# Designing a nanobody against a PadR-like regulator

The target is a PadR-like family transcriptional regulator from Actinomycetes.

Target sequence: MLLAVLEPGPLHGYAVIEALRQRSGGRFDLPTGTVYPALRALERAGHLSGDWSTVGGRKRRTYQLTGSGRRALAAERTEWRAYSSALDATLAEAT

Starting nanobody, numbered sequentially along the chain: DVQLQASGGGSVQAGGSLRLSCVASQNLDQFLVMGWYRQVPGSQRERVALIRDDRTDYAGSVEGRFTISRDNAKNSIYLQMNNLKPEDSAVYYCRAYGLAFYWGQGTQVTVSS

Structure prediction before any mutation:
């Protein structure tokens, strides 16, 4: 899900946390201690790049997808559609 | 980093039962979907069971015999396997989707006829 929230454009860490909360309907209301290590792991894997920027005189690390990150997002979407289709089909058959 | 540790595999006779456990190294709050997959050597991994919130899904070959459950307090999901058959023999893996996709280490299940 981290890759999906970064697809529209670069976000700093707090904005990523907010985007996760909003896109999941509150399901992903997660602390920085959970989200930031996951961002760092994706950056180490080459799926994100981080750049420093200045907002209000303070530095922030802004994350964006790499080409590798966009390919990984496509694979995530394929698996997510498979999960959603299976669960939705089961519900449709029950009704 | 998220780690998933599967355990509870073993050898049983056909008709027997096993309960697999998968413990996450972090709170399950970050996961939207969790589940169990299995793999026979030389084949692709196949979906066995999924759990999303209150909803479950099972492969047709295990429906009515296997039950997936979740215990958030223990950061764990389980697979109760009843009425086991020799064709259920495989390495069982847990999987989770949330911030990313995660795989657990496998646990071997062997069912003798």
């Amino acid at each position: 899900m981290l890759l999906a929230v970064l697809e529209p454009g670069p976000l700093h860490g707090y904005a990523v946390i907010e985007a996760l909360r909003q896109r999941s309907g509150g399901r992903f209301d997660l602390p920085t201690g959970t989200v930031y290590p996951a961002l760092r792991a994706l950056e180490r894997a080459g799926h994100l790049s981080g750049d420093w920027s200045t907002v209000g005189g303070r530095k922030r690390r802004t994350y964006q997808l790499t080409g590798s990150g966009r390919r990984a997002l496509a694979a995530e979407r394929t698996e997510w559609r498979a999960y959603s289709s299976a669960l939705d089909a089961t519900l449709a058959e029950a009704t | 980093d998220v780690q998933l540790q599967a355990s509870g595999g073993g050898s049983v006779q056909a008709g027997g039962s096993l309960r697999l456990s998968c413990v996450a190294s972090q709170n399950l709050d970050q996961f939207l979907v969790m589940g169990w997959y299995r793999q026979v050597p030389g084949s692709q991994r196949e979906r066995v069971a999924l759990i999303r919130d209150d909803r479950t899904d099972y492969a047709g070959s295990v429906e009515g015999r296997f039950t997936i459950s979740r215990d958030n307090a223990k950061n764990s999901i389980y697979l109760q396997m009843n009425n086991l058959k020799p064709e259920d023999s495989a390495v069982y893996y847990c999987r989770a989707y949330g911030l990313a996709f995660y795989w657990g280490q496998g646990t071997q299940v062997t069912v003798s006829s």

Every structure and effect described here comes from a computer model and remains untested by experiment.

## CDR3 and CDR2 side chains

Problem: What happens if the nanobody swaps G to E at position 98, in CDR3?

Solution: Predicted affinity is lower, so the starting sequence remains the baseline. Neither version settles into a reliable placement on the target, which leaves no contacts to explain the drop.

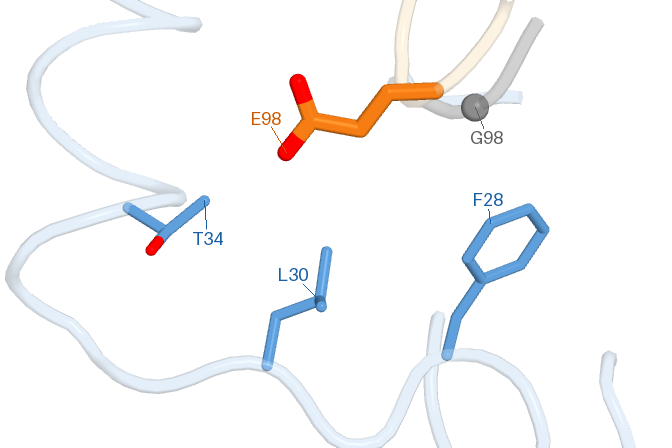
G to E at position 98 near target F28, L30 and T34, with the old side chain gray, the new one orange and target residues blue. These views use one predicted model apiece and draw its polar contacts as dashes; some don't hold up in repeat predictions, and the text doesn't count them.

Problem: How does L to F at position 99, next along CDR3, fare?

Solution: It is predicted to weaken binding and is dropped. Phenylalanine is bulkier and more rigid than leucine, but with both placements uncertain, the cause is unclear.

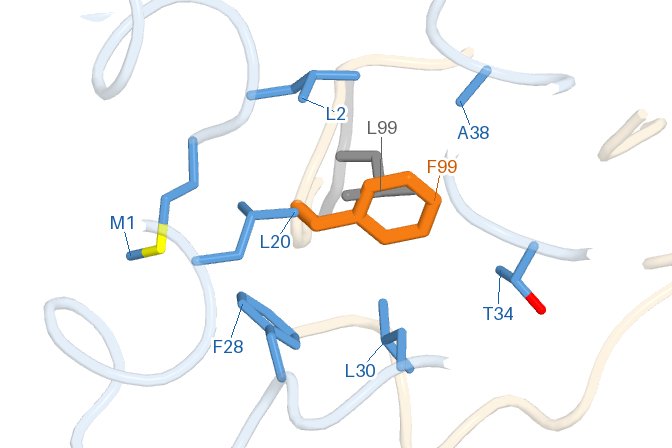
L to F at position 99, with target residues including M1, L2, L20 and F28.

Problem: What does R to L at position 55, in CDR2, do?

Solution: Predicted affinity is about the same, and R55 stays. The leucine rests against target L91, whereas the baseline has no dependable placement, but this hydrophobic pairing brings no clear gain.

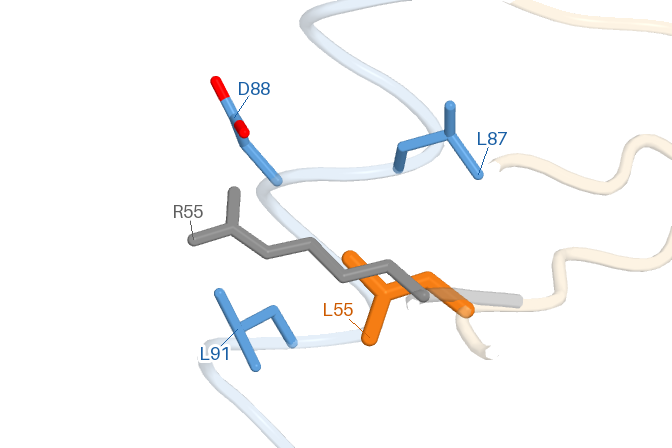
R to L at position 55, with target L87, D88 and L91.

Problem: What about A to R at position 100, in CDR3?

Solution: The swap is predicted to strengthen binding, and this design becomes the baseline. Where the alanine version could not be placed reliably, R100 lies against target L42. Arginine's long hydrocarbon stem may reach a nonpolar surface that alanine cannot.

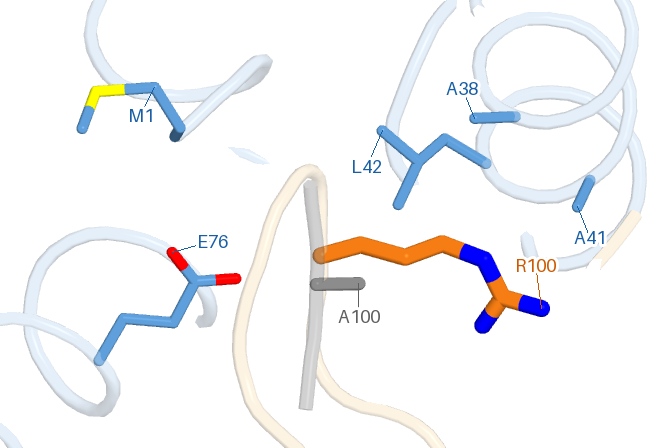
A to R at position 100, with target residues including A38, A41 and L42.

## CDR1 and the target's R27 loop

Problem: Does D to E at position 29, in CDR1, matter?

Solution: Predicted affinity holds level, so D29 stays. Both residues make a backbone hydrogen bond to target R27, which a longer acidic side chain leaves intact.

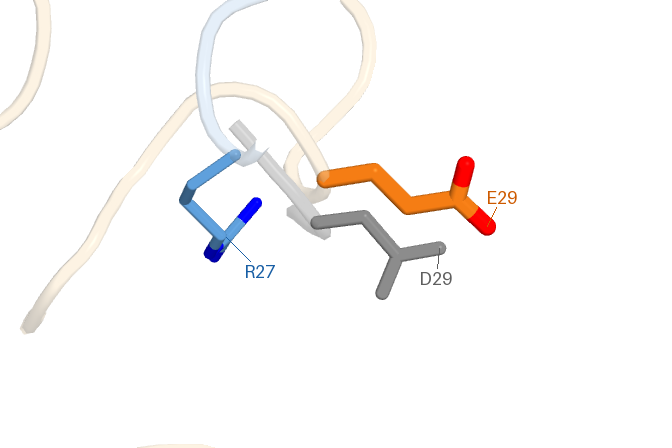
D to E at position 29, with target R27.

Problem: What follows from F to P at position 31, also in CDR1?

Solution: Predicted affinity falls, and the swap is discarded. F31 makes a backbone hydrogen bond to target R27, which P31 only grazes. Binder D53 gains a salt bridge to R27, but D29 loses its bond there, and binder Y37 and R52 lose contacts with target Y83 and W80. Proline's constrained backbone probably reshapes the loop.

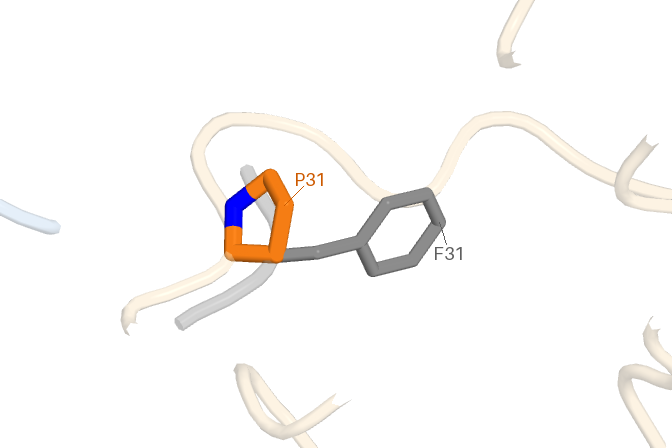
F to P at position 31, with no target residue close enough to draw.

Problem: How does a charge reversal, D to R at position 29, play out?

Solution: Predicted binding is essentially unchanged, and the baseline stands. The backbone bond to target R27 survives. Binder L50 and D57 pick up packing on target L87 and A86, while R52 and L99 lose it on target L87 and V35. With D, E and R performing alike, charge seems unimportant here.

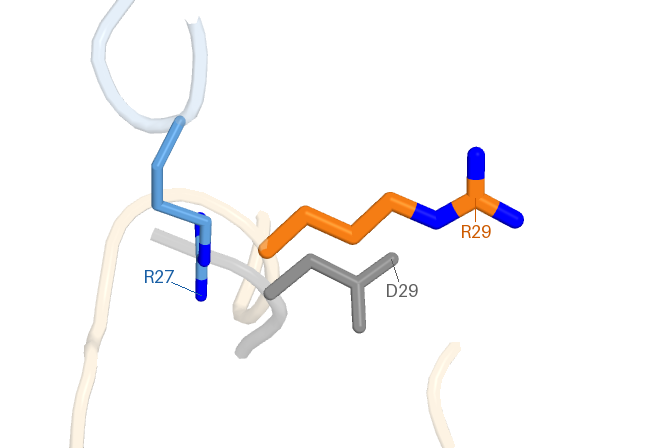
D to R at position 29, with target R27.

## The W80 helix face and the CDR3 loop

Problem: What is the effect of V to A at position 33, in CDR1?

Solution: Predicted affinity is higher, and A33 joins the baseline. Both side chains sit against target W80 and Y83, so the differences lie elsewhere. Binder Y97 gains packing and a hydrogen bond with target E79, and R100 reaches target A38. Hydrogen bonds from binder Y37 to target Y83 and from Y97 to target M1 disappear. The smaller side chain may let the nanobody seat more favorably.

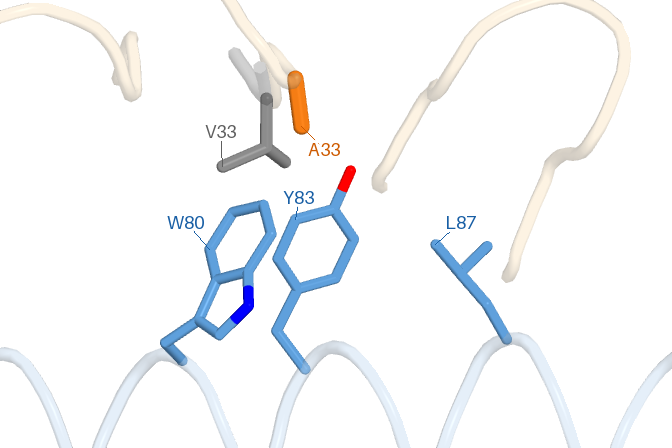
V to A at position 33, with target W80, Y83 and L87.

Problem: What happens with R to A at position 100?

Solution: Predicted affinity drops sharply, so R100 stays. Arginine covers target A38, A41 and L42, while alanine merely brushes target M1 and E76. Binder Y97 also loses target E79, and L99 loses target V35, suggesting that the long side chain helps position much of CDR3.

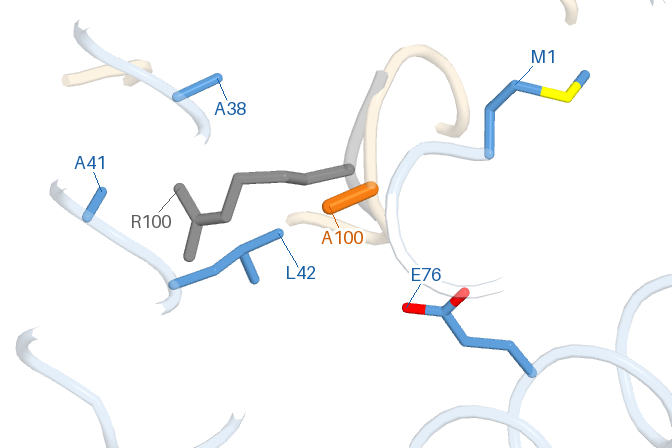
R to A at position 100, with target M1, A38, A41, L42 and E76.

Problem: How does G to R at position 98 fare?

Solution: It is predicted to weaken binding greatly and is rejected. G98 makes a backbone-to-backbone hydrogen bond with target M1, but with arginine the nanobody has no reliable placement. Since glutamate also lowers predicted affinity, the loop probably needs glycine's small size or backbone freedom.

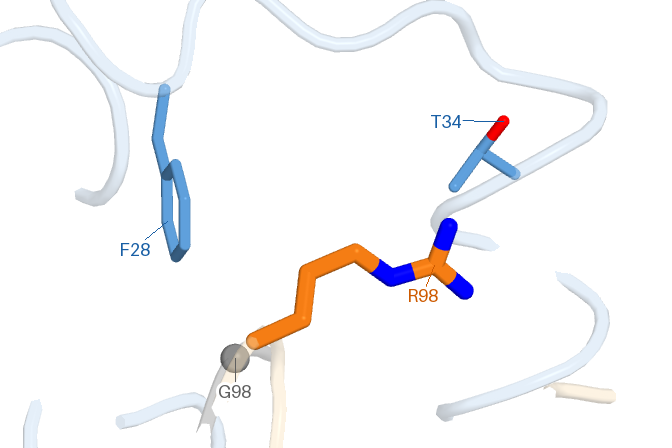
G to R at position 98, with target F28 and T34.

Problem: What does A to P at position 33 do?

Solution: Predicted affinity is lower, and A33 remains. Proline still meets target W80 but loses Y83, and binder R100 slips off target A38. Alanine outperforms both valine and proline, which suggests a snug site suited to a single methyl group.

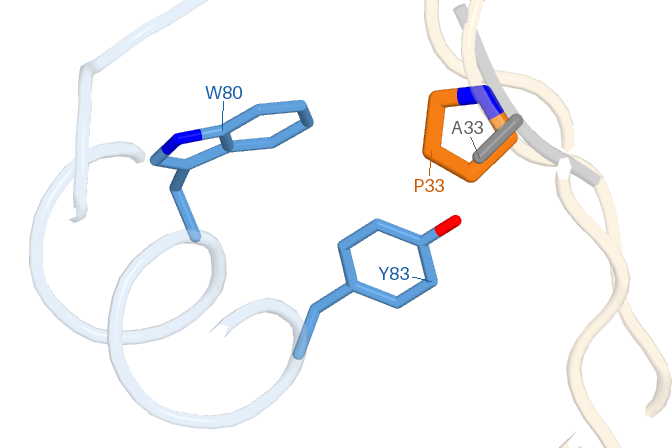
A to P at position 33, with target W80 and Y83.

## Around target L87, R27 and E79

Problem: What comes of D to G at position 57, in CDR2?

Solution: This design is predicted to strengthen binding and becomes the baseline. D57 presses against target A86 and L87, whereas glycine scarcely reaches target L87 and T90. Binder L50 now packs on A86 and L87 instead, and binder M34 gains a backbone hydrogen bond to target Y83. Removing a charge from this nonpolar patch appears to make room for a better-matched neighbor.

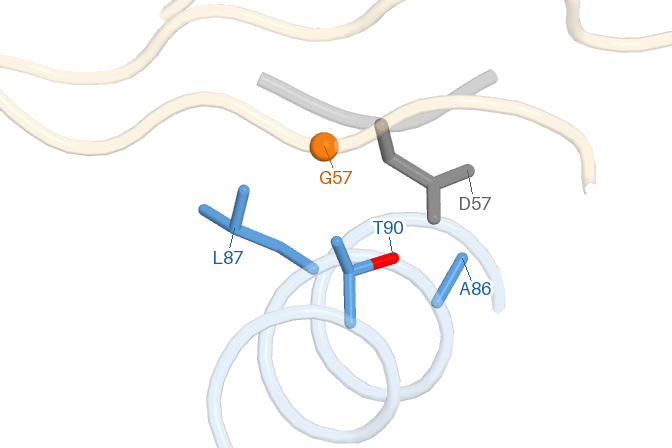
D to G at position 57, with target A86, L87 and T90.

Problem: How about L to D at position 32, in CDR1?

Solution: Predicted affinity declines, so L32 stays. Leucine nestles against target F28 and W80. Aspartate instead engages target R27 through packing, a salt bridge and a backbone hydrogen bond, and binder D1 gains contact with target A41. However, binder F31 loses its bond to R27, and binder R52 ends up near that like charge. The salt bridge apparently cannot repay these costs and the lost hydrophobic packing.

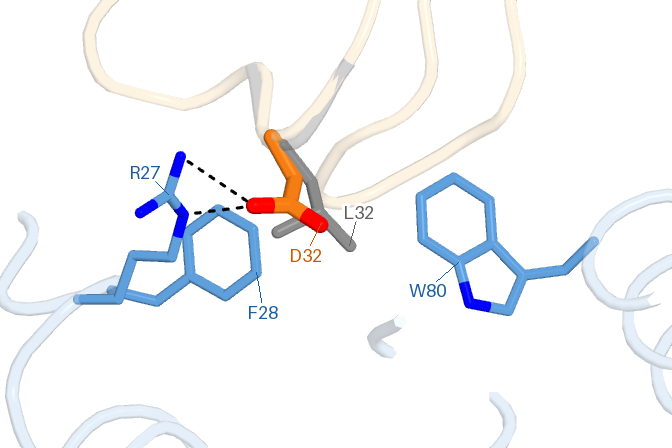
L to D at position 32, with target R27, F28 and W80.

Problem: What does R to I at position 95, in CDR3, change?

Solution: Predicted affinity is far lower, and R95 is retained. Its salt bridge with target E79 vanishes, and isoleucine finds no lasting partner. Binder Y97 loses target E79 and Y83, moving onto target E76, while binder D1 meets target A41. The charge pair likely helps hold the neighboring tyrosine in place.

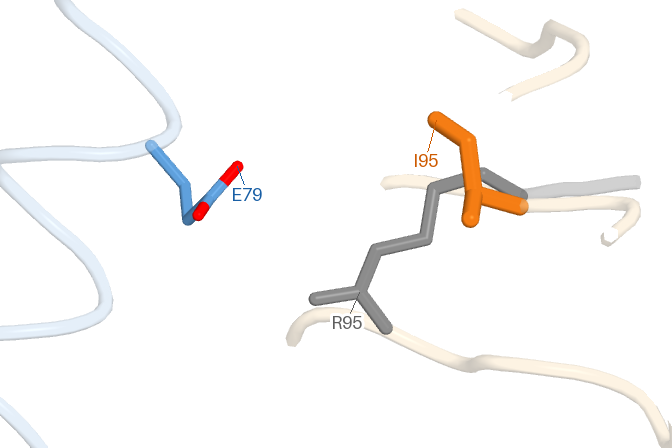
R to I at position 95, with target E79.

## CDR2 along the Y83 helix

Problem: What is the effect of I to L at position 51, in CDR2?

Solution: The swap is predicted to strengthen binding and enters the baseline. Both residues make the same backbone hydrogen bond to target Y83, so the contacts do not explain the gain.

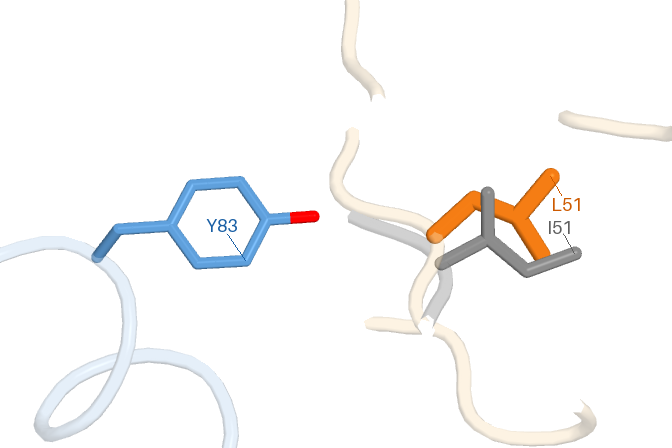
I to L at position 51, with target Y83.

Problem: What happens with G to D at position 57?

Solution: It is predicted to weaken binding substantially, so G57 stays. Glycine only skims target L87 and T90, while aspartate sits on target A86. Binder L50 loses A86 and L87, and framework residue R47 loses target A82. New contacts from binder D1, Y37 and R52 to target A41, E79 and Y83, respectively, do not compensate. Once more, aspartate seems to crowd out leucine packing.

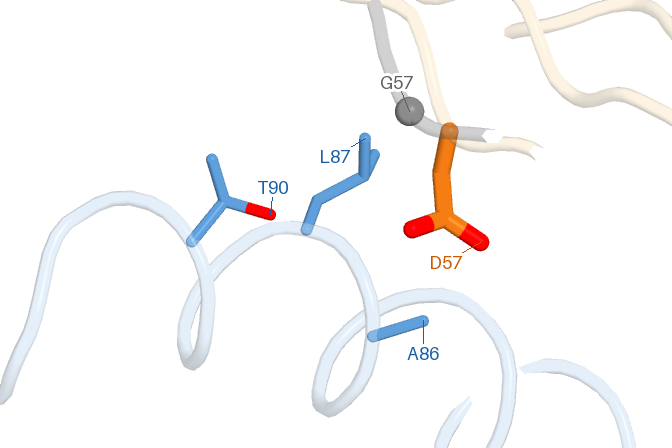
G to D at position 57, with target A86, L87 and T90.

## What this target wants

The best design carries four swaps: V to A at position 33, I to L at position 51, D to G at position 57 and A to R at position 100. Its predicted affinity is far higher than the starting nanobody's, and its interface is modelled with confidence.

Best design: DVQLQASGGGSVQAGGSLRLSCVASQNLDQFLAMGWYRQVPGSQRERVALLRDDRTGYAGSVEGRFTISRDNAKNSIYLQMNNLKPEDSAVYYCRAYGLRFYWGQGTQVTVSS

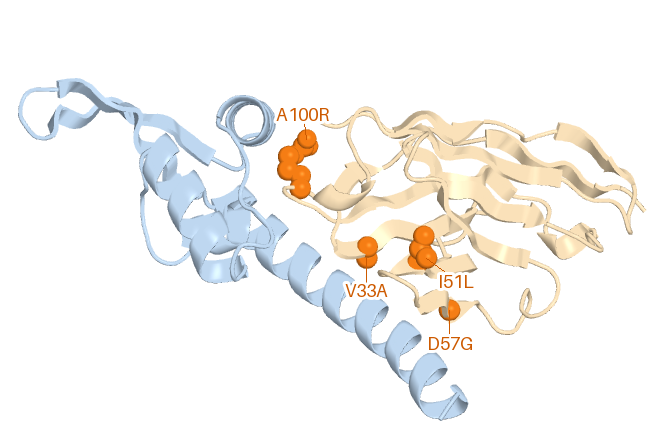
The whole final complex, with the target pale blue, the nanobody pale orange and side chains that differ from the start as orange spheres.

The predictions favor nonpolar coverage of the target helix bearing W80, Y83 and L87. That means hydrophobic L32 against target F28 and W80, small A33 against W80 and Y83, and L50 against Y83, A86 and L87, with G57 leaving it room. Leucine is preferred to isoleucine at binder position 51, for reasons the contacts do not reveal.

In CDR3, the predictions favor positively charged R95 paired with target E79, with aromatic Y97 alongside. G98 and L99 bond backbone to backbone with the start of the target chain, and L99 fills a hydrophobic patch that includes target L2, L20, L30 and V35. The long side chain of R100 covers target A38, A41 and L42.

Binder positions 29 and 55 tolerate the swaps tried. The predictions argue against proline at 31 or 33, aspartate at 32 or 57, large charged residues at 98, and removing the arginine at 95 or 100. Phenylalanine at 99 is also disfavored, though it is tested only on the uncertainly placed starting design.